# Designing an antibody Fv against ribonuclease P protein component 2

The target was ribonuclease P protein component 2 from the Asgard group.

Target sequence: MKAEKHRYIAFEIISKINEITEEKLLNTIWHQLYTLYGEHGTSKMGLWLMNFDPKNKKGILRCNLKELDKLRTALATITSFDRKKQPEVIFYIIGISGTIKTIKEKYFLEK

Starting Fv, numbered sequentially along each chain: VH: QVQLQESGPGLVKPSETLSLTCTVSGGSIDDGSWTWIRQPPGKGLEWIGYIFFLELENYNPSLKSRVTISVDTSKSQFSLKLSSVTAADTAVYYCATSDENEDDGPPYFAVWGHGTTVTVSS VL: DIQMTQSPSSVSASVGDRVTITCRASQGIYNRLAWYQQKPGKAPKLLIYAAKHLESGVPSRFSGSGSGTDFTLTISSLQPEDFATYYCQQLKYPPPTFGQGTKVEIK

The predicted pose of the binder on its target:
């Protein structure tokens, strides 16, 4: 059985929201993926939240390489949690890498 | 092929710190995530947490205040420290990895250690 | 946390029987589900990932199905080495949580 290649996406959420929980984050991302790509497209993502800091709003997502562009599009189109009309969040992609070593270096570029 | 082996004391006194080590062989500890999972006697499995080799930790919220996972790359080992233990922490402790193939395998736990029994008793 | 509920808790079966184990998630998890087999005194062994894909070396009598909230592990013809406890695990959200297990016993 062929192993899936993965990509790691380091991201920051730019928002005035005080704290974002992992559950709210992931529900929003999974919902956006489903909205854009349906159940079939969403099921192929291989999505996993490797790490997330709710206070600093930084994290690392993992997905299947073939689905990377879909994930990037989903993140770019999320403007709010809870389906609010007015924009309140922006997902800023800090870096993308195929290895955890490289993504950790990019993840810590700003202290 | 990656192989994992747990080691550490089998008996720990209440209120003390449980300390376990997992030795990684047949692969590089620098790659992937390194996981601890436990199983109380006669019960199901509980995920404790994992660490990316470079200090990125993710812990079960139920244990987060008491657990630390760390890596010693020079010994090819990762460790578990669980503080303030009680009888409820008596379990078989397994190490496992969620990254286990030539590329970046799926996040499922395909490689497990043999398990080590830890009893918390006076 | 996503709760995983398995059914039945145990099943008594004979060699050659078809065995079906179900797993229900407390919320939709798409295909982010794994099945494990555990024999007494041994570590769990991964059988199925992404709900339906067999891990390397797993016999074809094992199959998985389902998506969303309801998942099934099927053993088409039970063999003596299949008497074990089976666990499902969700991998949509941390913490990855396990079902309580289903024990398959010889009748």
């Amino acid at each position: 059985m062929k192993a899936e290649k993965h990509r790691y996406i380091a991201f920051e959420i730019i928002s005035k929201i005080n704290e974002i929980t992992e559950e709210k984050l992931l529900n929003t991302i999974w919902h956006q993926l489903y909205t854009l790509y349906g159940e079939h497209g969403t099921s192929k993502m291989g999505l996993w939240l490797m790490n997330f800091d709710p206070k600093n709003k930084k994290g690392i997502l993992r997905c299947n390489l073939k689905e990377l562009d879909k994930l990037r599009t989903a993140l770019a189109t999320i403007t709010s949690f809870d389906r609010k009309k007015q924009p309140e969040v922006i997902f800023y992609i800090i870096g993308i890498s195929g290895t955890i070593k490289t993504i950790k270096e990019k993840y810590f570029l700003e202290k | 092929q990656v192989q994992l082996q747990e080691s550490g004391p089998g008996l720990v006194k209440p209120s003390e710190t449980l300390s376990l080590t997992c030795t990684v062989s047949g692969g590089s500890i620098d790659d992937g995530s390194w996981t601890w999972i436990r199983q109380p006697p006669g019960k199901g499995l509980e995920w404790i947490g994992y660490i990316f080799f470079l200090e990125l930790e993710n812990y079960n919220p139920s244990l987060k205040s008491r657990v630390t996972i760390s890596v010693d790359t020079s010994k090819s080992q990762f460790s578990l420290k669980l503080s303030s233990v009680t009888a409820a922490d008596t379990a078989v402790y397994y190490c496992a990895t969620s990254d286990e193939n030539e590329d970046d395998g799926p996040p499922y736990f395909a490689v497990w250690g043999h398990g080590t029994t830890v009893t918390v008793s006076s | 946390d996503i709760q995983m509920t398995q059914s039945p808790s145990s099943v008594s079966a004979s060699v050659g029987d078809r065995v079906t184990i179900t797993c229900r998630a407390s919320q939709g998890i798409y295909n982010r589900l794994a099945w494990y087999q555990q024999k007494p005194g041994k570590a769990p062994k991964l059988l199925i990932y992404a709900a339906k894909h067999l891990e390397s070396g797993v016999p074809s009598r094992f199959s998985g199905s389902g998506s969303g909230t309801d998942f099934t592990l099927t053993i088409s013809s039970l063999q003596p080495e299949d008497f074990a406890t089976y666990y499902c695990q969700q991998l949509k959200y941390p913490p990855p949580t396990f079902g309580q297990g289903t024990k398959v016993e010889i009748k």

All structures and binding effects described here are computed estimates and would need to be confirmed by experiment.

## Trial 1. Light-chain R32→G

In CDR-L1, light-chain R32 lay against target W30 and G46 and hydrogen-bonded to the backbone of target L47. Our calculations indicated that R32→G disfavored complex formation. The variant could not be placed reliably on the target, plausibly because glycine offered neither arginine's long packing surface nor its side-chain hydrogen-bond donors. The starting design remained the baseline.

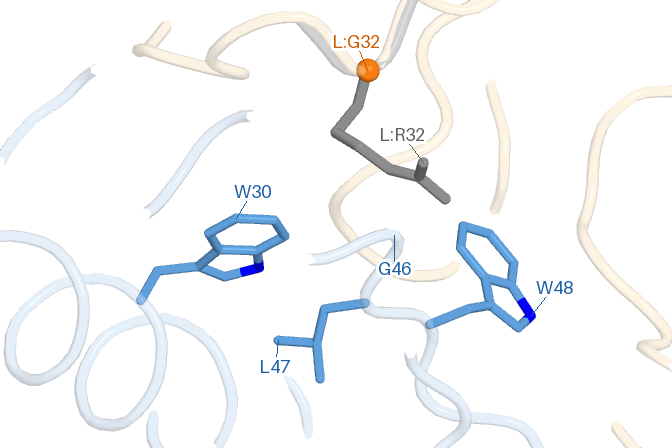
Light-chain R32→G, overlaid on the earlier pose near target W30, G46, L47 and W48, with the old side chain gray, the new one orange and target residues blue. Each close-up shows one of several predicted models, with close polar atoms joined by dashes; a bond that most other predictions lack is treated as absent in the text.

## Trial 2. Heavy-chain N101→S

Heavy-chain N101, in CDR-H3, rested against target A3. N101→S made predicted binding no different. Serine formed no persistent contact, suggesting that the touch on A3 had contributed little. Asparagine was retained.

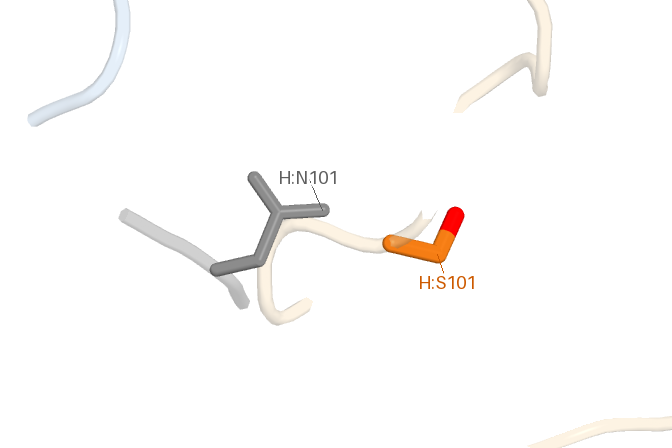
Heavy-chain N101→S, with the old binder overlaid on the new pose and no target residue near enough to draw.

## Trial 3. Light-chain L54→G

Light-chain L54, in CDR-L2, only grazed target M1. For the L54→G variant, expected binding was on par with the baseline's. Glycine lost even that contact, which was probably too marginal to matter. The mutation was not adopted.

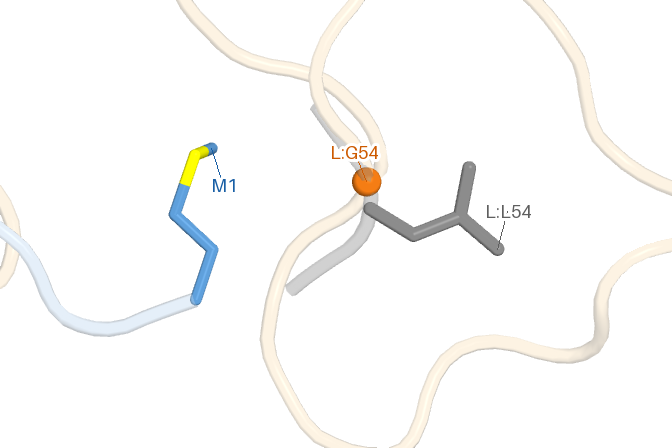
Light-chain L54→G beside target M1.

## Trial 4. Heavy-chain G105→R

Heavy-chain G105, in CDR-H3, made a glancing contact with target R62. After G105→R, the predicted affinity was about the same. Arginine likewise only brushed R62, so its added length and charge apparently found no useful partner. The baseline was unchanged.

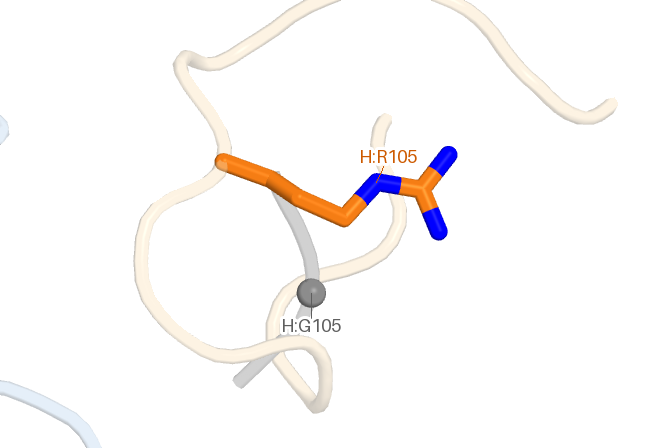
Heavy-chain G105→R, with the old binder overlaid on the new pose and no target residue within drawing range.

## Trial 5. Heavy-chain L56→P

In CDR-H2, heavy-chain L56 sat against target N51 and F108. With L56→P, the modelled complex seemed more loosely bound. No dependable binding geometry emerged. Proline restricts the backbone and lacks an amide hydrogen, so it may have distorted the loop as well as removing leucine's hydrophobic reach. Leucine was kept.

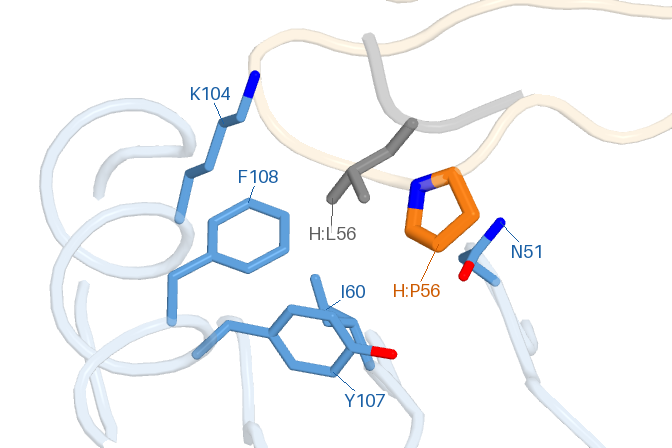
Heavy-chain L56→P, overlaid on the earlier pose near target N51, I60, K104, Y107 and F108.

## Trial 6. Heavy-chain N58→K with light-chain N31→S and K92→F

Heavy-chain N58 (CDR-H2) skimmed target E22, L49 and M50. Light-chain N31 (CDR-L1) touched target S43 and hydrogen-bonded to its backbone, while light-chain K92 (CDR-L3) leaned on target W30.

Our calculations indicated that the combination favored complex formation. The Fv settled differently, with heavy-chain K58 forming a salt bridge to target E22 and light-chain S31 hydrogen-bonding to target Y34 and E39. Light-chain F92 covered target L26, N27 and W30, and light-chain Y30 gained contact with target H31. Charge pairing and aromatic burial were both plausible contributors, but no single mutation could be credited. All three entered the baseline.

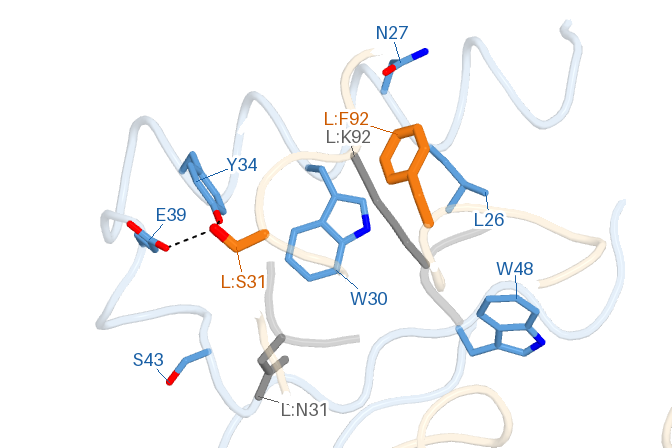
Light-chain K92→F and N31→S among target L26, N27, W30, Y34, E39, S43 and W48.

## Trial 7. Light-chain S31→Y

Light-chain S31 hydrogen-bonded to target Y34 and E39. S31→Y left predicted binding essentially unchanged. Tyrosine spread across target W30, Y34, T42 and S43 and hydrogen-bonded to the T42 and S43 backbones. These gains may have been offset by losing serine's bonds and other contacts, including that between light-chain Y30 and target H31. Serine stayed.

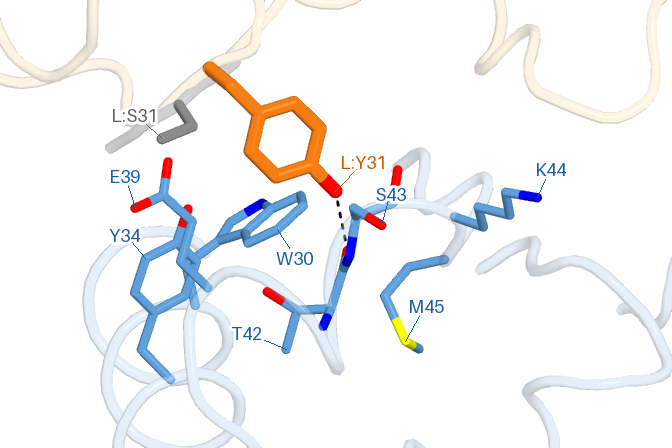
Light-chain S31→Y near target W30, Y34, E39, T42 and S43.

## Trial 8. Light-chain Y93→M

In the baseline's new orientation, light-chain Y93 of CDR-L3 lay against target E23. For the Y93→M variant, binding was expected to be stronger than the baseline's. Methionine kept the E23 contact, and heavy-chain Y50 regained a hydrogen bond to the backbone of target M50. A flexible side chain may have fitted this helix more easily than a rigid ring, although the local contacts did not explain the gain. M93 was carried forward.

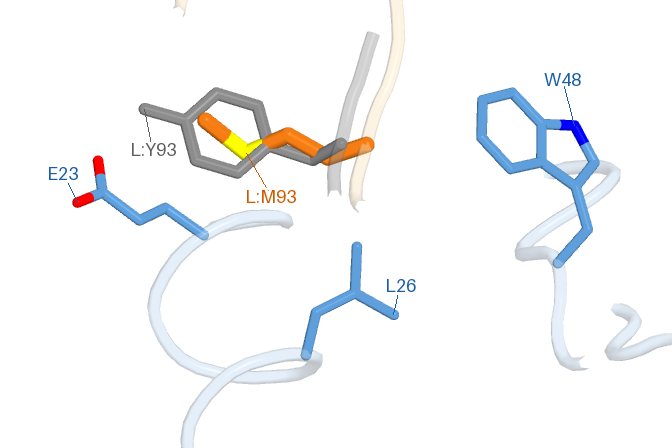
Light-chain Y93→M near target E23, L26 and W48.

## Trial 9. Heavy-chain K58→N and D103→H with light-chain L91→W

Heavy-chain K58 formed the salt bridge with target E22, and the backbone of heavy-chain D103 (CDR-H3) hydrogen-bonded to target N64. Light-chain L91 (CDR-L3) lightly touched target L47 and W48.

After these mutations, the predicted affinity was much lower. Heavy-chain N58 and H103 held no lasting contacts, and light-chain W91 merely brushed target W48. The Fv moved, and light-chain R32 lost its bond to the target L47 backbone. Lost polar pairings or crowding by tryptophan could have been responsible, but the effects could not be separated. The baseline stood.

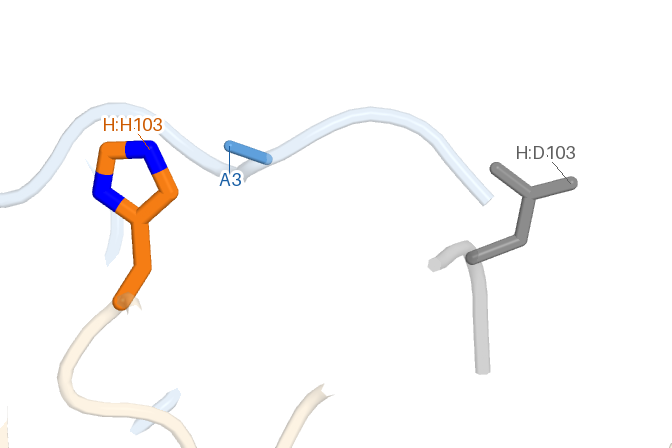
Heavy-chain D103→H near target A3, with the old binder overlaid on the new pose.

## Trial 10. Heavy-chain E55→Y

Heavy-chain E55, in CDR-H2, lay alongside target K104 and formed a salt bridge with it. With E55→Y, the modelled complex seemed just as tightly bound. In an altered orientation, tyrosine rested against target K101 and K104 and hydrogen-bonded to K104 through its own backbone. Packing against the lysines may have compensated for the lost charge pair. Glutamate was retained.

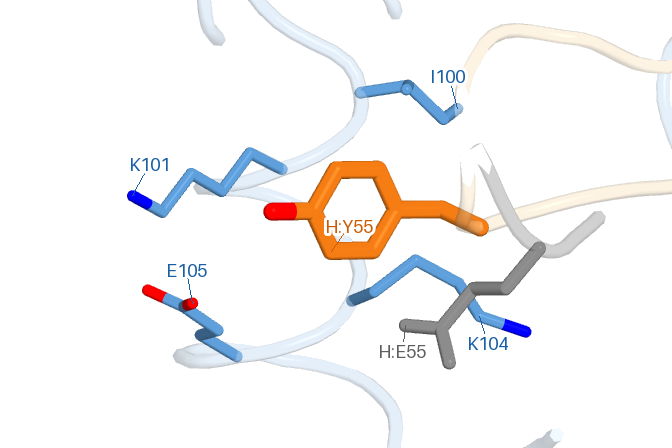
Heavy-chain E55→Y near target I100, K101, K104 and E105, with the old binder overlaid on the new pose.

## Trial 11. Light-chain L91→A

Light-chain L91 made only marginal contact with target L47 and W48. Our calculations indicated that L91→A favored complex formation. Alanine just grazed W48, while heavy-chain L56 gained contact with target I100 and heavy-chain Y50 lost its bond to the target M50 backbone. The benefit was probably indirect, with a smaller side chain letting the surrounding loops settle. That reading fitted the tryptophan variant in trial 9, although other mutations confounded that comparison. A91 joined the baseline.

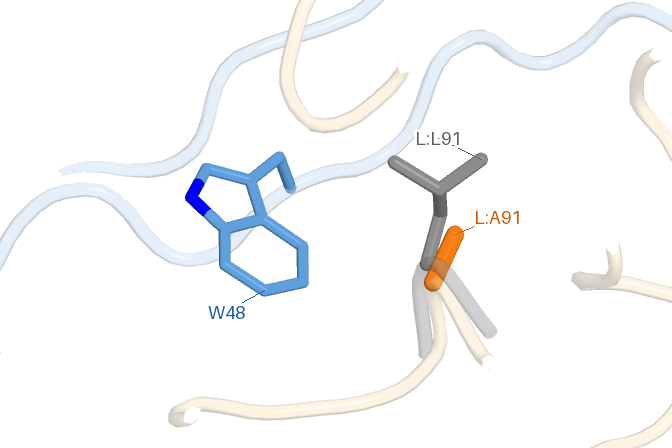
Light-chain L91→A beside target W48.

## Trial 12. Light-chain Y30→F

Light-chain Y30, in CDR-L1, nestled against target W30, H31 and Y34 and hydrogen-bonded to the H31 backbone. Y30→F made no appreciable difference to predicted binding. Phenylalanine preserved the packing without the hydrogen bond, suggesting that the ring mattered more than its hydroxyl. Tyrosine remained in place.

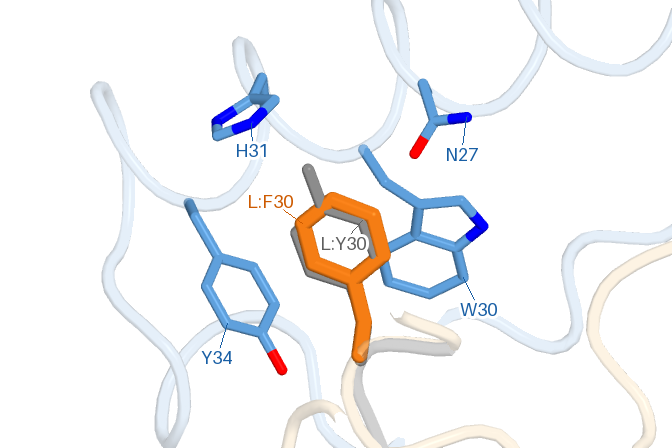
Light-chain Y30→F among target N27, W30, H31 and Y34.

## Trial 13. Heavy-chain E55→R and P107→L with light-chain Y30→V

Heavy-chain E55 paired with target K104, heavy-chain P107 (CDR-H3) rested on target W48, and light-chain Y30 contacted target W30, H31 and Y34.

For this variant, expected binding was far weaker than the baseline's. Heavy-chain R55 still touched K104, now like charge against like, and heavy-chain L107 still met W48. Light-chain V30 scarcely reached Y34. The Fv also shifted, breaking the hydrogen bond from heavy-chain Y50 to target W48. Losing the aromatic ring was a plausible cause, though repulsion or an altered CDR-H3 could have contributed. None of the mutations was kept.

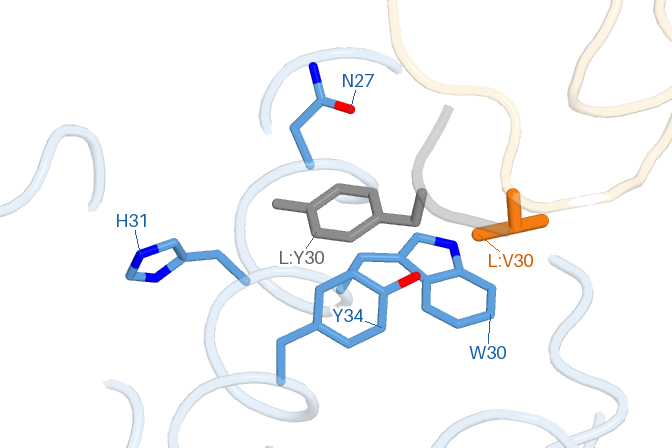
Light-chain Y30→V near target N27, W30, H31 and Y34.

## Trial 14. Heavy-chain E55→V

Heavy-chain E55 still held its salt bridge to target K104. After E55→V, the predicted affinity was about the same. Valine instead made a hydrophobic contact with target F108. Together with the tyrosine variant, this suggested that the salt bridge could be traded for packing. The baseline kept glutamate.

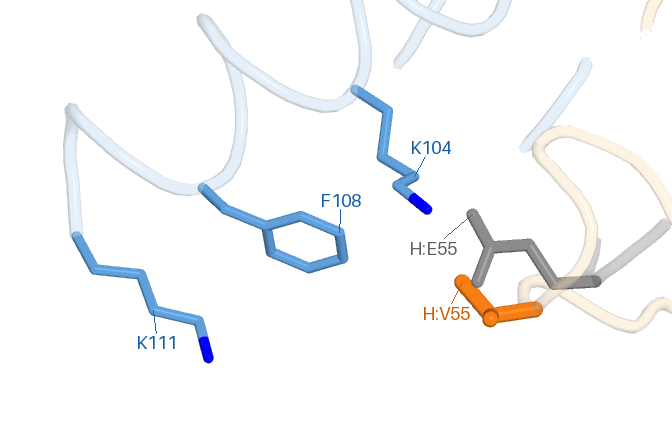
Heavy-chain E55→V near target K104, F108 and K111.

## Trial 15. Light-chain Y30→K

The ring of light-chain Y30 lay against target W30, H31 and Y34. With Y30→K, the modelled complex seemed much more loosely bound. Lysine contacted only W30, and light-chain F92 lost touch with target L26. A flexible, charged chain was probably a poor substitute for a flat ring on this aromatic patch, an inference consistent with the phenylalanine and valine variants. The mutation was discarded.

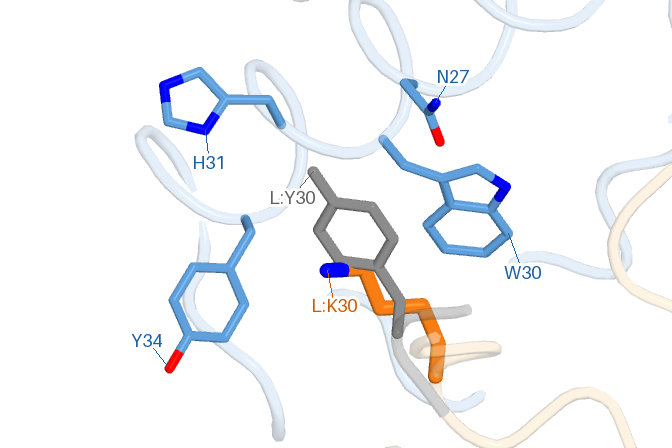
Light-chain Y30→K among target N27, W30, H31 and Y34.

## Trial 16. Heavy-chain F52→L with light-chain K52→I and M93→Y

Heavy-chain F52 (CDR-H2) spanned target M50 and I100. Light-chain K52 (CDR-L2) had no regular partner on the target, and light-chain M93 lay against target E23.

Our calculations indicated that these mutations disfavored complex formation. Heavy-chain L52 reached only M50, heavy-chain L56 also lost I100, and light-chain I52 remained unengaged. Light-chain Y93 touched E23 and L26 and hydrogen-bonded to E23, but it reversed the favorable mutation of trial 8. That reversal or the reduced coverage of I100 may have explained the decline. The baseline was retained.

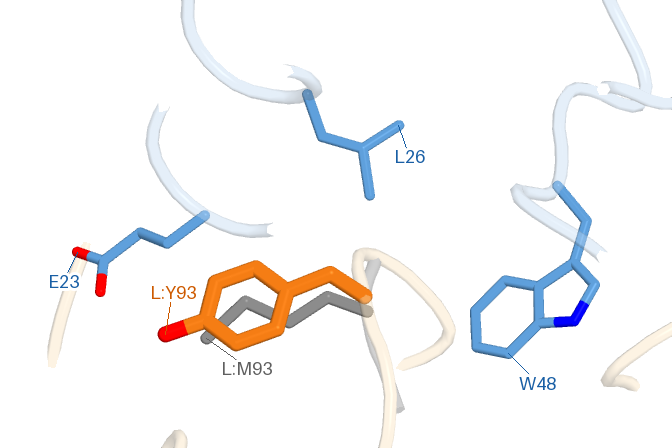
Light-chain M93→Y near target E23, L26 and W48.

## The resulting design

The best design, from trial 11, carried heavy-chain N58→K and light-chain N31→S, L91→A, K92→F and Y93→M. Its interface was modelled with confidence, and its predicted binding was far stronger than the starting design's.

Final sequence: VH: QVQLQESGPGLVKPSETLSLTCTVSGGSIDDGSWTWIRQPPGKGLEWIGYIFFLELEKYNPSLKSRVTISVDTSKSQFSLKLSSVTAADTAVYYCATSDENEDDGPPYFAVWGHGTTVTVSS VL: DIQMTQSPSSVSASVGDRVTITCRASQGIYSRLAWYQQKPGKAPKLLIYAAKHLESGVPSRFSGSGSGTDFTLTISSLQPEDFATYYCQQAFMPPPTFGQGTKVEIK

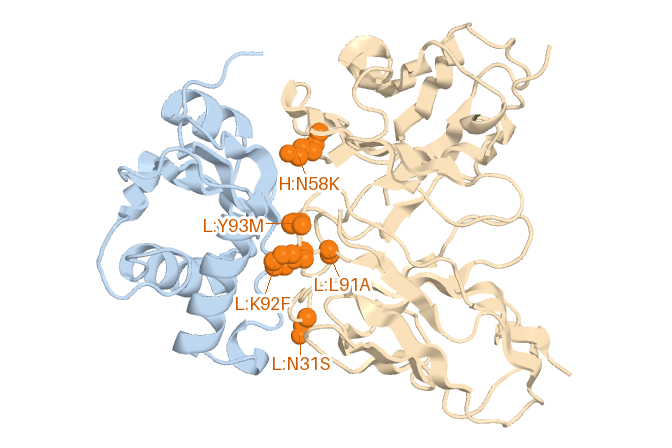
The whole final complex, with the target pale blue, the binder pale orange and side chains differing from the start shown as orange spheres.

## What this target wants from a binder

The predictions favored aromatic coverage of the target helix bearing W30, H31 and Y34. Light-chain position 30 accepted tyrosine or phenylalanine, and light-chain R32 supplied packing against target W30 and a hydrogen bond to the L47 backbone. The best model paired light-chain F92 with target L26, N27 and W30, and heavy-chain K58 with target E22, although neither mutation was tested alone. In CDR-L3, a small alanine at 91 and a flexible methionine at 93 were each favored individually.

Target W48 was enclosed by heavy-chain P106 and P107 and light-chain P94 and P96, with a hydrogen bond from heavy-chain Y50. Heavy-chain F52, F53 and L56 gave hydrophobic cover to target I100, with F52 also reaching M50. Heavy-chain E100, N101 and D103 added polar contacts around target H6, K44, R62 and N64. Heavy-chain position 55 and light-chain position 31 tolerated quite different side chains.

The predictions argued against lysine at light-chain 30, glycine at light-chain 32 and proline at heavy-chain 56. Valine at light-chain 30, tryptophan at light-chain 91 and removal of heavy-chain F52 or K58 also warranted caution, though these were tested only in combinations.